# Tuning a minibinder against a bacterial DUF2892 domain-containing protein

The target, a bacterial DUF2892 domain-containing protein or one domain of it: MIDVNKTEPGRVRANTAPEINQRIDKRIEENVRYYSGQPIEKMAERIRDLDEEWDFERVIQAMASSVSLTGIMLGATADRRWFLLPTVVLSFLLLHAIQGWCPPVAVLRRLGIRTREEIDRERYALKALAGDFAGLTRDVDTIEDTLVAVK

The starting binder, 64 residues long: DQLLHNKITSHILLTIYESEVVYYLEEEIEEAKANGDEKGAKEAEEVLKVMKKIFTFMHIMILQ

The predicted pose of the binder on its target:
Amino acid sequence: MIDVNKTEPGRVRANTAPEINQRIDKRIEENVRYYSGQPIEKMAERIRDLDEEWDFERVIQAMASSVSLTGIMLGATADRRWFLLPTVVLSFLLLHAIQGWCPPVAVLRRLGIRTREEIDRERYALKALAGDFAGLTRDVDTIEDTLVAVK
Amino acid sequence: DQLLHNKITSHILLTIYESEVVYYLEEEIEEAKANGDEKGAKEAEEVLKVMKKIFTFMHIMILQ
Repeated sequence: MIDVNKTEPGRVRANTAPEINQRIDKRIEENVRYYSGQPIEKMAERIRDLDEEWDFERVIQAMASSVSLTGIMLGATADRRWFLLPTVVLSFLLLHAIQGWCPPVAVLRRLGIRTREEIDRERYALKALAGDFAGLTRDVDTIEDTLVAVK
Repeated sequence: DQLLHNKITSHILLTIYESEVVYYLEEEIEEAKANGDEKGAKEAEEVLKVMKKIFTFMHIMILQ
């Protein structure tokens, strides 16, 4: 039996307090349970909402980029000492890229901002319950159907 | 614990940046005042104010 669940946790989850991860995981289970009892149209709507939800990385990139651009514009137009702001912010963004941690991680995770993997767990659970994976086999002739199902 | 290790690393890095940036800006402010450059002193004081606020927010965020 192949144990596909032995992969390491994502870097953001590894750098989030276990209690917060458990809260997010419980919320996923609750959402899947709720939508499993809803009409298929509502499940499809939820899946679409999940596709549009900003994942954690998108939020971090938007925040760091906005602050850094503001600091660069101030450094170019008002006073060159403003370049210290983007220097500090981008240093912590680089640390996040390498380690999966920077100071905003703790606050954003406590606010419930989810990783793409966490959003996709809810999304694929709902797709499975809606029957999107029905009829998929290890048959070579069903590969395209499988690729369409996981979109 | 990876979370604890990364929080300690971030705290060390943040403390280093805070010390160096605050010292640099405070010296720049004193030099500008000594030279009579009131506009330069005011601009450096605004940068210092914002950077101190950023460092404070980051310290608070690390504790979360």

No binding measurements enter this account; every structure and every outcome is computed.

## The site

The site is largely helical and hydrophobic. Target residues L84, L85, V88, F92 and L95 form a greasy stripe, with D79, R81 and W82 at one end. Toward the other end lie N15, Q99 and W101, along with P103, P104, V107 and R110.

The binder lays two helices across this surface. Its first runs from L3, beside target N15 and W101, to E28, which forms a salt bridge with target R81. Its second returns from E43, beside target D79, to M61 and I62 at target P103.

Each round mutates the parent sequence, meaning the best design so far, and is compared with it.

## Round 1: N to S at position 6

Computed against the parent sequence, N to S at position 6 is positive for binding.

In the binder's first helix, N6 hydrogen-bonds to target N15 and leans on Q99 and W101. Serine keeps the hydrogen bond and the W101 contact but no longer rests against Q99. Elsewhere, binder T9 reaches target L95, I62 reaches W101, and S10 trades its hydrogen bond to W101 for packing. The smaller side chain may let the helix settle more snugly. S6 is carried forward.

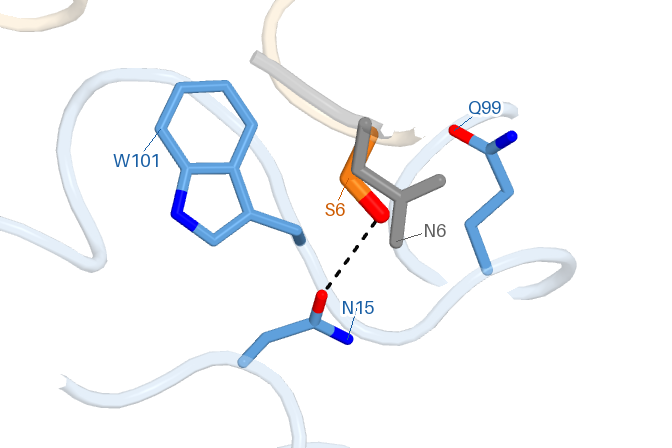
N to S at binder position 6, with the old side chain in gray, the new one in orange, and target N15, Q99 and W101 in blue. Here and below, any dashes link polar atoms that lie close in one sampled model; the text follows the consensus of the predictions, so the two can differ.

## Round 2: L to A at position 3 and E to P at position 43

With L to A at position 3 and E to P at position 43, the variant is predicted to bind more weakly than the parent sequence.

Binder L3 lies against target N15 and W101, whereas alanine only grazes A14 and N15. Proline at 43 still touches target D79 and removes a negative charge from beside it, but binder E28 loses its packing against R81. Either the lost leucine bulk or the rigid proline could be responsible. Neither mutation is kept.

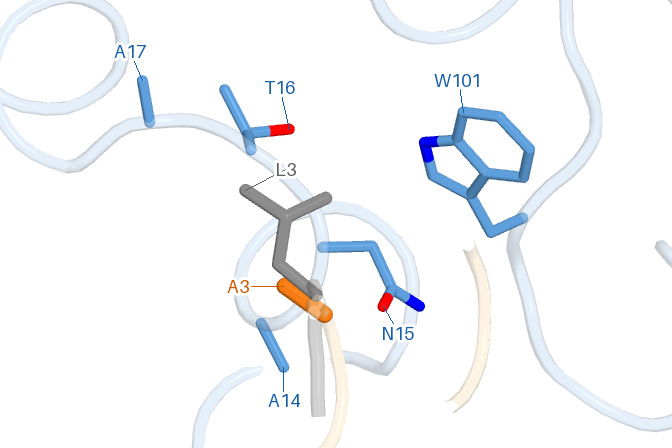
L to A at binder position 3, with target A14, N15, T16, A17 and W101.

## Round 3: L to T at position 3 and E to L at position 43

For L to T at position 3 with E to L at position 43, predicted binding is much lower.

The variant cannot be placed reliably on the target, so its contacts are unknown. Threonine offers less hydrophobic surface than binder L3 presents to target W101, and leucine puts a nonpolar group beside target D79. Their effects cannot be separated, and both are dropped.

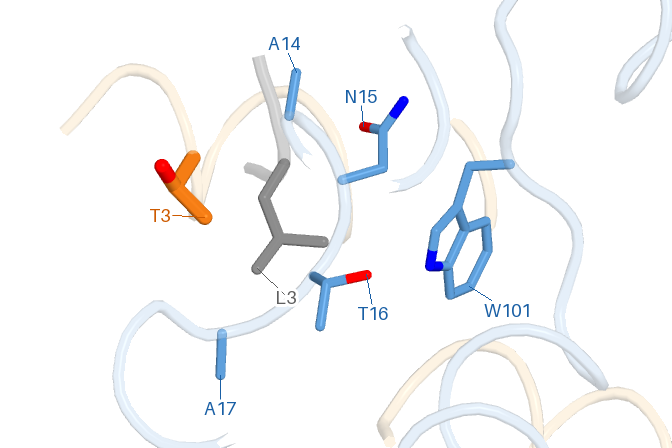
L to T at binder position 3, with the variant laid onto the earlier design's pose near target A14, N15, T16, A17 and W101.

## Round 4: Q to I at position 64

The prediction for Q to I at position 64 is that it enhances binding.

This is the binder's last residue, just beyond the second helix. Glutamine holds target R110 through a backbone hydrogen bond. Isoleucine preserves that bond and adds side-chain contact with A106 and R110. Arginine has a long hydrocarbon stem beneath its charged tip, so a hydrophobic neighbour can suit it, which probably explains the gain. I64 joins the parent sequence.

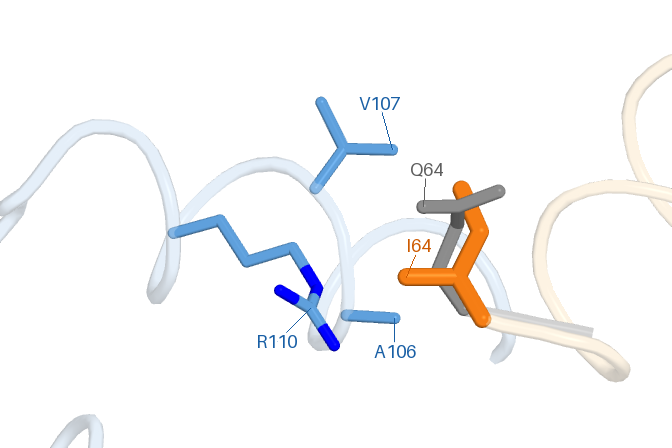
Q to I at binder position 64, with target A106, V107 and R110.

## Round 5: L to I at position 13 and I to R at position 62

In the prediction, L to I at position 13 with I to R at position 62 seems to hurt binding badly.

In the parent sequence, binder L13 meets target F92, and I62 sits against W101 and P103. No trustworthy bound arrangement emerges for the variant. One mutation reshapes a hydrophobic contact and the other brings a charge against nonpolar rings, but this round cannot divide the blame. The pair is discarded.

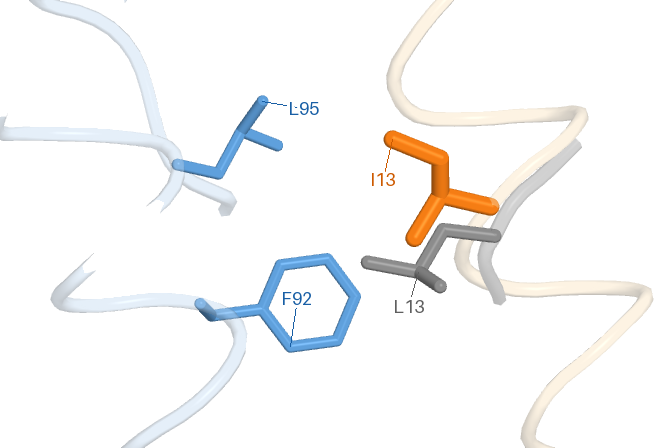
L to I at binder position 13, with target F92 and L95.

## Round 6: Y to I at position 17 and M to I at position 51

Here is what Y to I at position 17 and M to I at position 51 do together: they sharply lower predicted affinity.

Both binder positions face the middle of the stripe. Y17 covers target V88 and S91 and hydrogen-bonds to S91, while M51 spans L84, L85 and V88. The variant's placement is too uncertain to read. Isoleucine is shorter and branches near the backbone, so it may fit poorly at either position. The parent sequence stays.

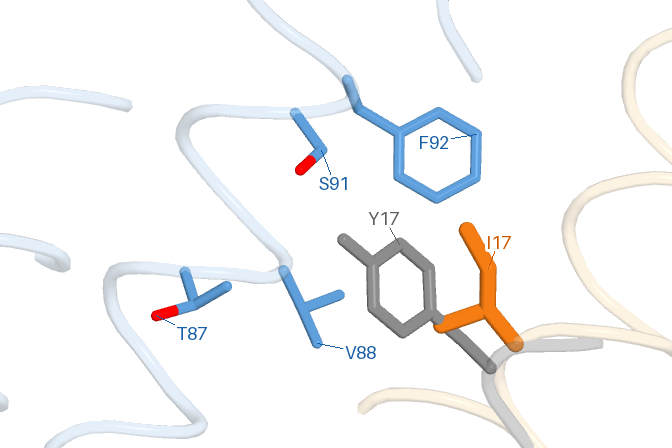
Y to I at binder position 17, with target T87, V88, S91 and F92.

## Round 7: K to R at position 49

Computed against the parent sequence, K to R at position 49 is about flat for binding.

Neither side chain makes a lasting target contact from this spot in the binder's second helix. Exchanging one positive residue for another away from the interface would be expected to matter little. K49 remains.

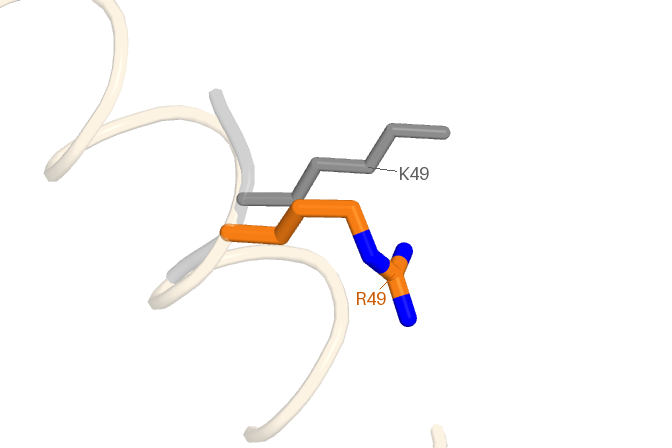
K to R at binder position 49, with no target residue close enough to be drawn.

## Round 8: A to V at position 44

With A to V at position 44, the variant is predicted to bind far more weakly.

Both residues touch target R81, but with valine, other pairings disappear: binder Q2 with target A14, T9 with L95, and V21 with L84. All these losses fall on the binder's other helix, suggesting that the extra bulk in a tight spot shifts the whole binder. A44 is retained.

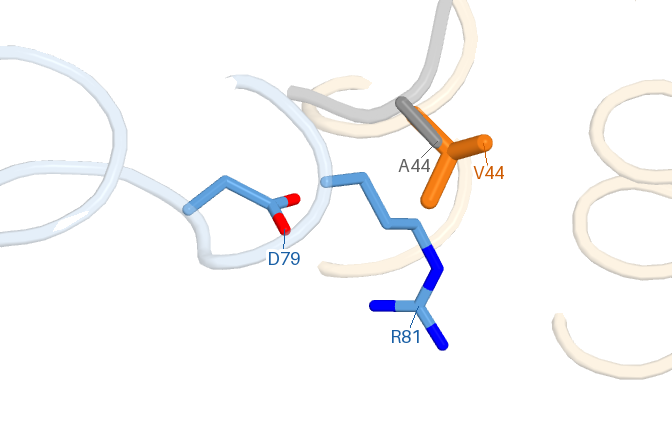
A to V at binder position 44, with target D79 and R81.

## Round 9: E to M at position 43

For E to M at position 43, predicted binding is much lower.

Binder E43 sits close to target D79, so removing its charge looks attractive on paper. Methionine keeps the D79 contact, and the only loss elsewhere is between binder Q2 and target A14. These contacts do not explain so large a drop. The position may prefer a polar residue, which would also fit rounds 2 and 3. E43 stays.

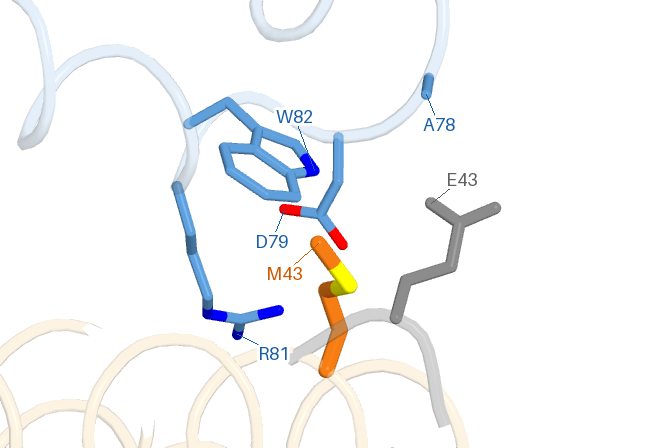
E to M at binder position 43, with target A78, D79, R81 and W82.

## Round 10: E to D at position 43

The prediction for E to D at position 43 is that it does essentially nothing to binding.

Aspartate still touches target D79, and the shorter side chain no longer brings the two negative charges so close. That relief yields no clear benefit. Alongside the methionine result, this suggests that an acidic residue suits binder position 43 despite its neighbour. The parent sequence keeps E43.

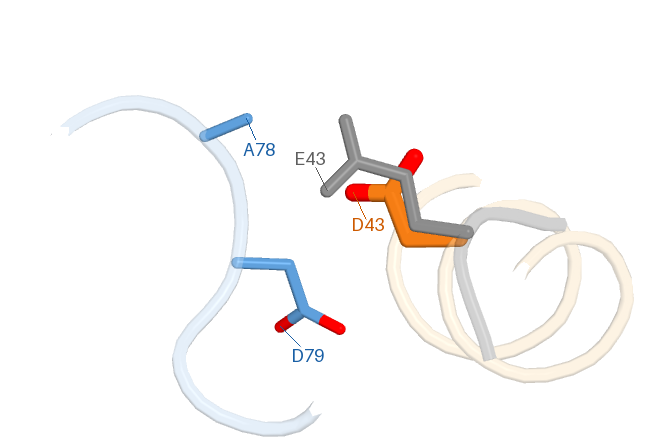
E to D at binder position 43, with target A78 and D79.

## Round 11: Y to F at position 24 and M to E at position 51

In the prediction, Y to F at position 24 with M to E at position 51 seems to hurt binding severely.

Binder Y24 rests on target L84, and M51 on L84, L85 and V88. The variant finds no dependable position on the target. Phenylalanine removes only a hydroxyl, whereas glutamate would bury a charge in the hydrophobic stripe. Chemistry makes glutamate the likelier cause, though it is not tested alone. Both are dropped.

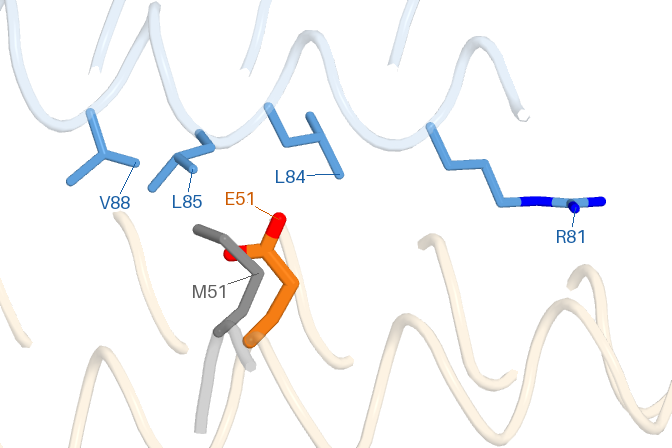
M to E at binder position 51, with target R81, L84, L85 and V88.

## Round 12: L to I at position 13

On its own, L to I at position 13 lowers predicted affinity.

Isoleucine keeps leucine's contact with target F92 and adds L95, but binder T9 loses L95 and L3 loses W101. The different branching may nudge the start of the helix out of place. The setback is milder than in round 5, implying that arginine at binder position 62 did additional harm there. L13 stays.

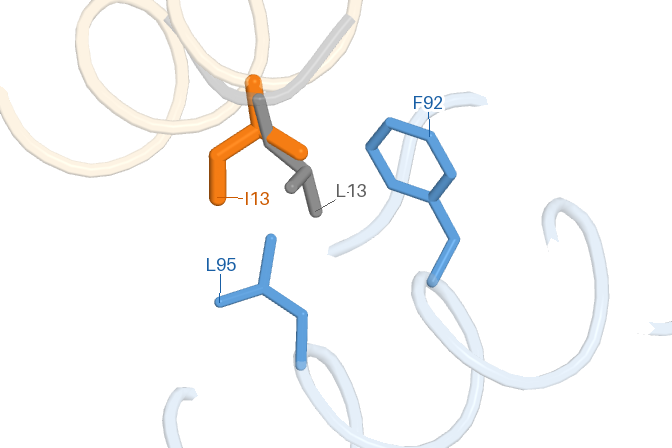
L to I at binder position 13, with target F92 and L95.

## Round 13: Y to M at position 17 and E to L at position 46

Computed against the parent sequence, Y to M at position 17 with E to L at position 46 is positive for binding.

Methionine gives up tyrosine's hydrogen bond to target S91 but keeps touching V88 and S91 and extends to T87. At binder position 46, glutamate only brushes target W82, while leucine settles against it. Binder S10 also gains a hydrogen bond to target Q99, and L13 reaches L95.

A flexible chain along the stripe and a hydrophobic partner for tryptophan are both plausible gains, so the credit belongs to the pair. Both are carried forward.

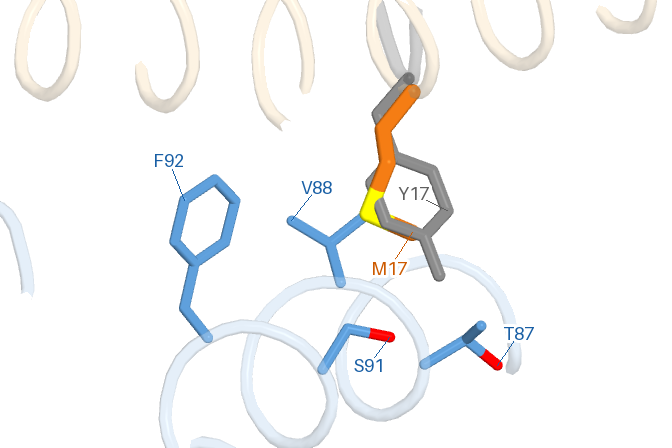
Y to M at binder position 17, with target T87, V88, S91 and F92.

## Round 14: L to S at position 13

With L to S at position 13, the variant is predicted to bind much more weakly.

Binder L13 now covers target F92 and L95, while serine holds on to neither. Binder M17 picks up F92, but L3 loses W101, and S6 and S10 lose their hydrogen bonds to Q99. Together with round 12, this suggests that both leucine's bulk and its shape matter. L13 is retained.

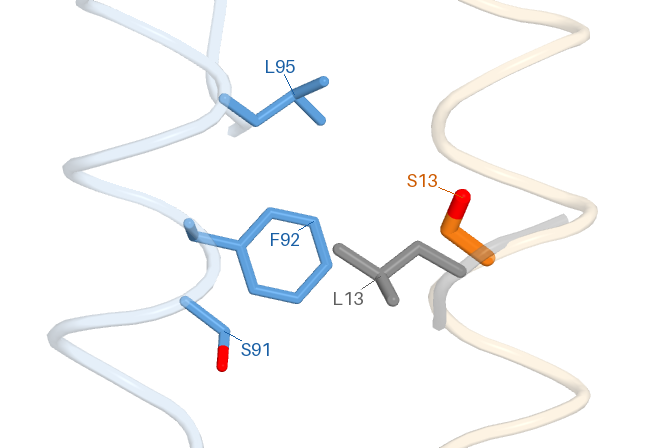
L to S at binder position 13, with target S91, F92 and L95.

## Round 15: L to H at position 25

For L to H at position 25, predicted binding is far lower.

Binder L25 bridges target R81 and L84, and histidine keeps only R81. Farther away, binder L13 loses target L95, and S6 loses its backbone hydrogen bond to Q99. A flat, polar ring is probably a poor match for this end of the stripe. L25 stays.

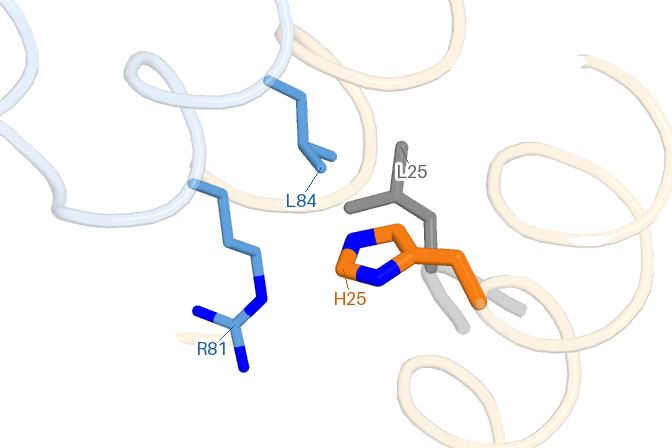
L to H at binder position 25, with target R81 and L84.

## Round 16: S to Q at position 6

The prediction for S to Q at position 6 is that it greatly reduces binding.

Glutamine touches target Q99 and W101 but loses serine's hydrogen bond to N15 and the backbone bond to Q99. Binder L3 and K7 come off W101, and S10 loses its bond to Q99. New contacts from binder M17, I54 and M58 to target F92, L85 and V88, respectively, do not compensate. Serine outperforms both asparagine and glutamine, which suggests that space here is tight. S6 remains.

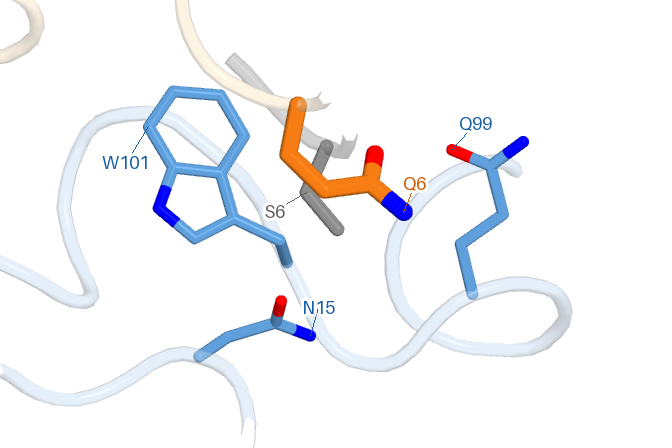
S to Q at binder position 6, with target N15, Q99 and W101.

## The final design

The best design is the one from round 13: DQLLHSKITSHILLTIMESEVVYYLEEEIEEAKANGDEKGAKEAELVLKVMKKIFTFMHIMILI

It carries N to S at position 6, Y to M at position 17, E to L at position 46 and Q to I at position 64. It is predicted to bind far better than the starting binder, and its interface is modelled with confidence.

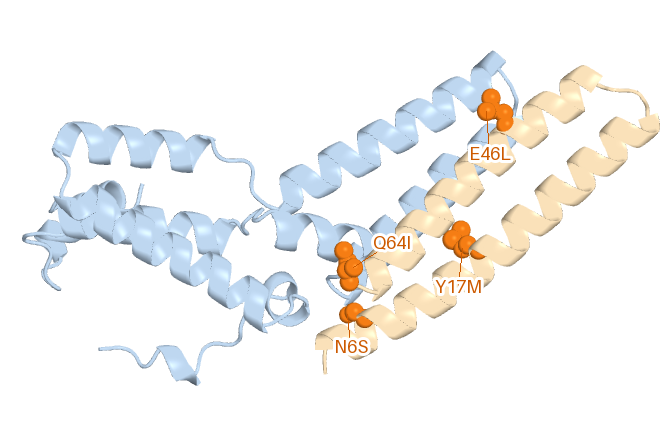
The whole final complex, with the target in pale blue, the binder in pale orange, and side chains that differ from the start as orange spheres.

## What this target wants from a binder

The predictions favor well-fitted hydrophobic side chains along the target's stripe: binder L13 on F92 and L95, L25 on R81 and L84, and M51 on L84, L85 and V88. Binder M17, over T87, V88 and S91, is favored as a pair with L46 on W82. At the binder's tail, I62 against target W101 and P103 and I64 against A106 and R110 extend this nonpolar coverage. The preferences at binder positions 3, 17, 46, 51 and 62 rest on paired mutations and are less certain.

Near target N15, Q99 and W101, the predictions favor a small hydrogen-bonding serine at binder position 6, with L3 retained nearby. Near target D79 and R81, they favor an acidic residue at binder position 43 and alanine at 44. In the final model, binder E43 hydrogen-bonds to target W82, and E28 keeps its salt bridge with R81.

They disfavor extra bulk at binder positions 6 and 44, polar residues at 13 and 25, isoleucine at 13, methionine at 43, and probably a charge at 51 or 62.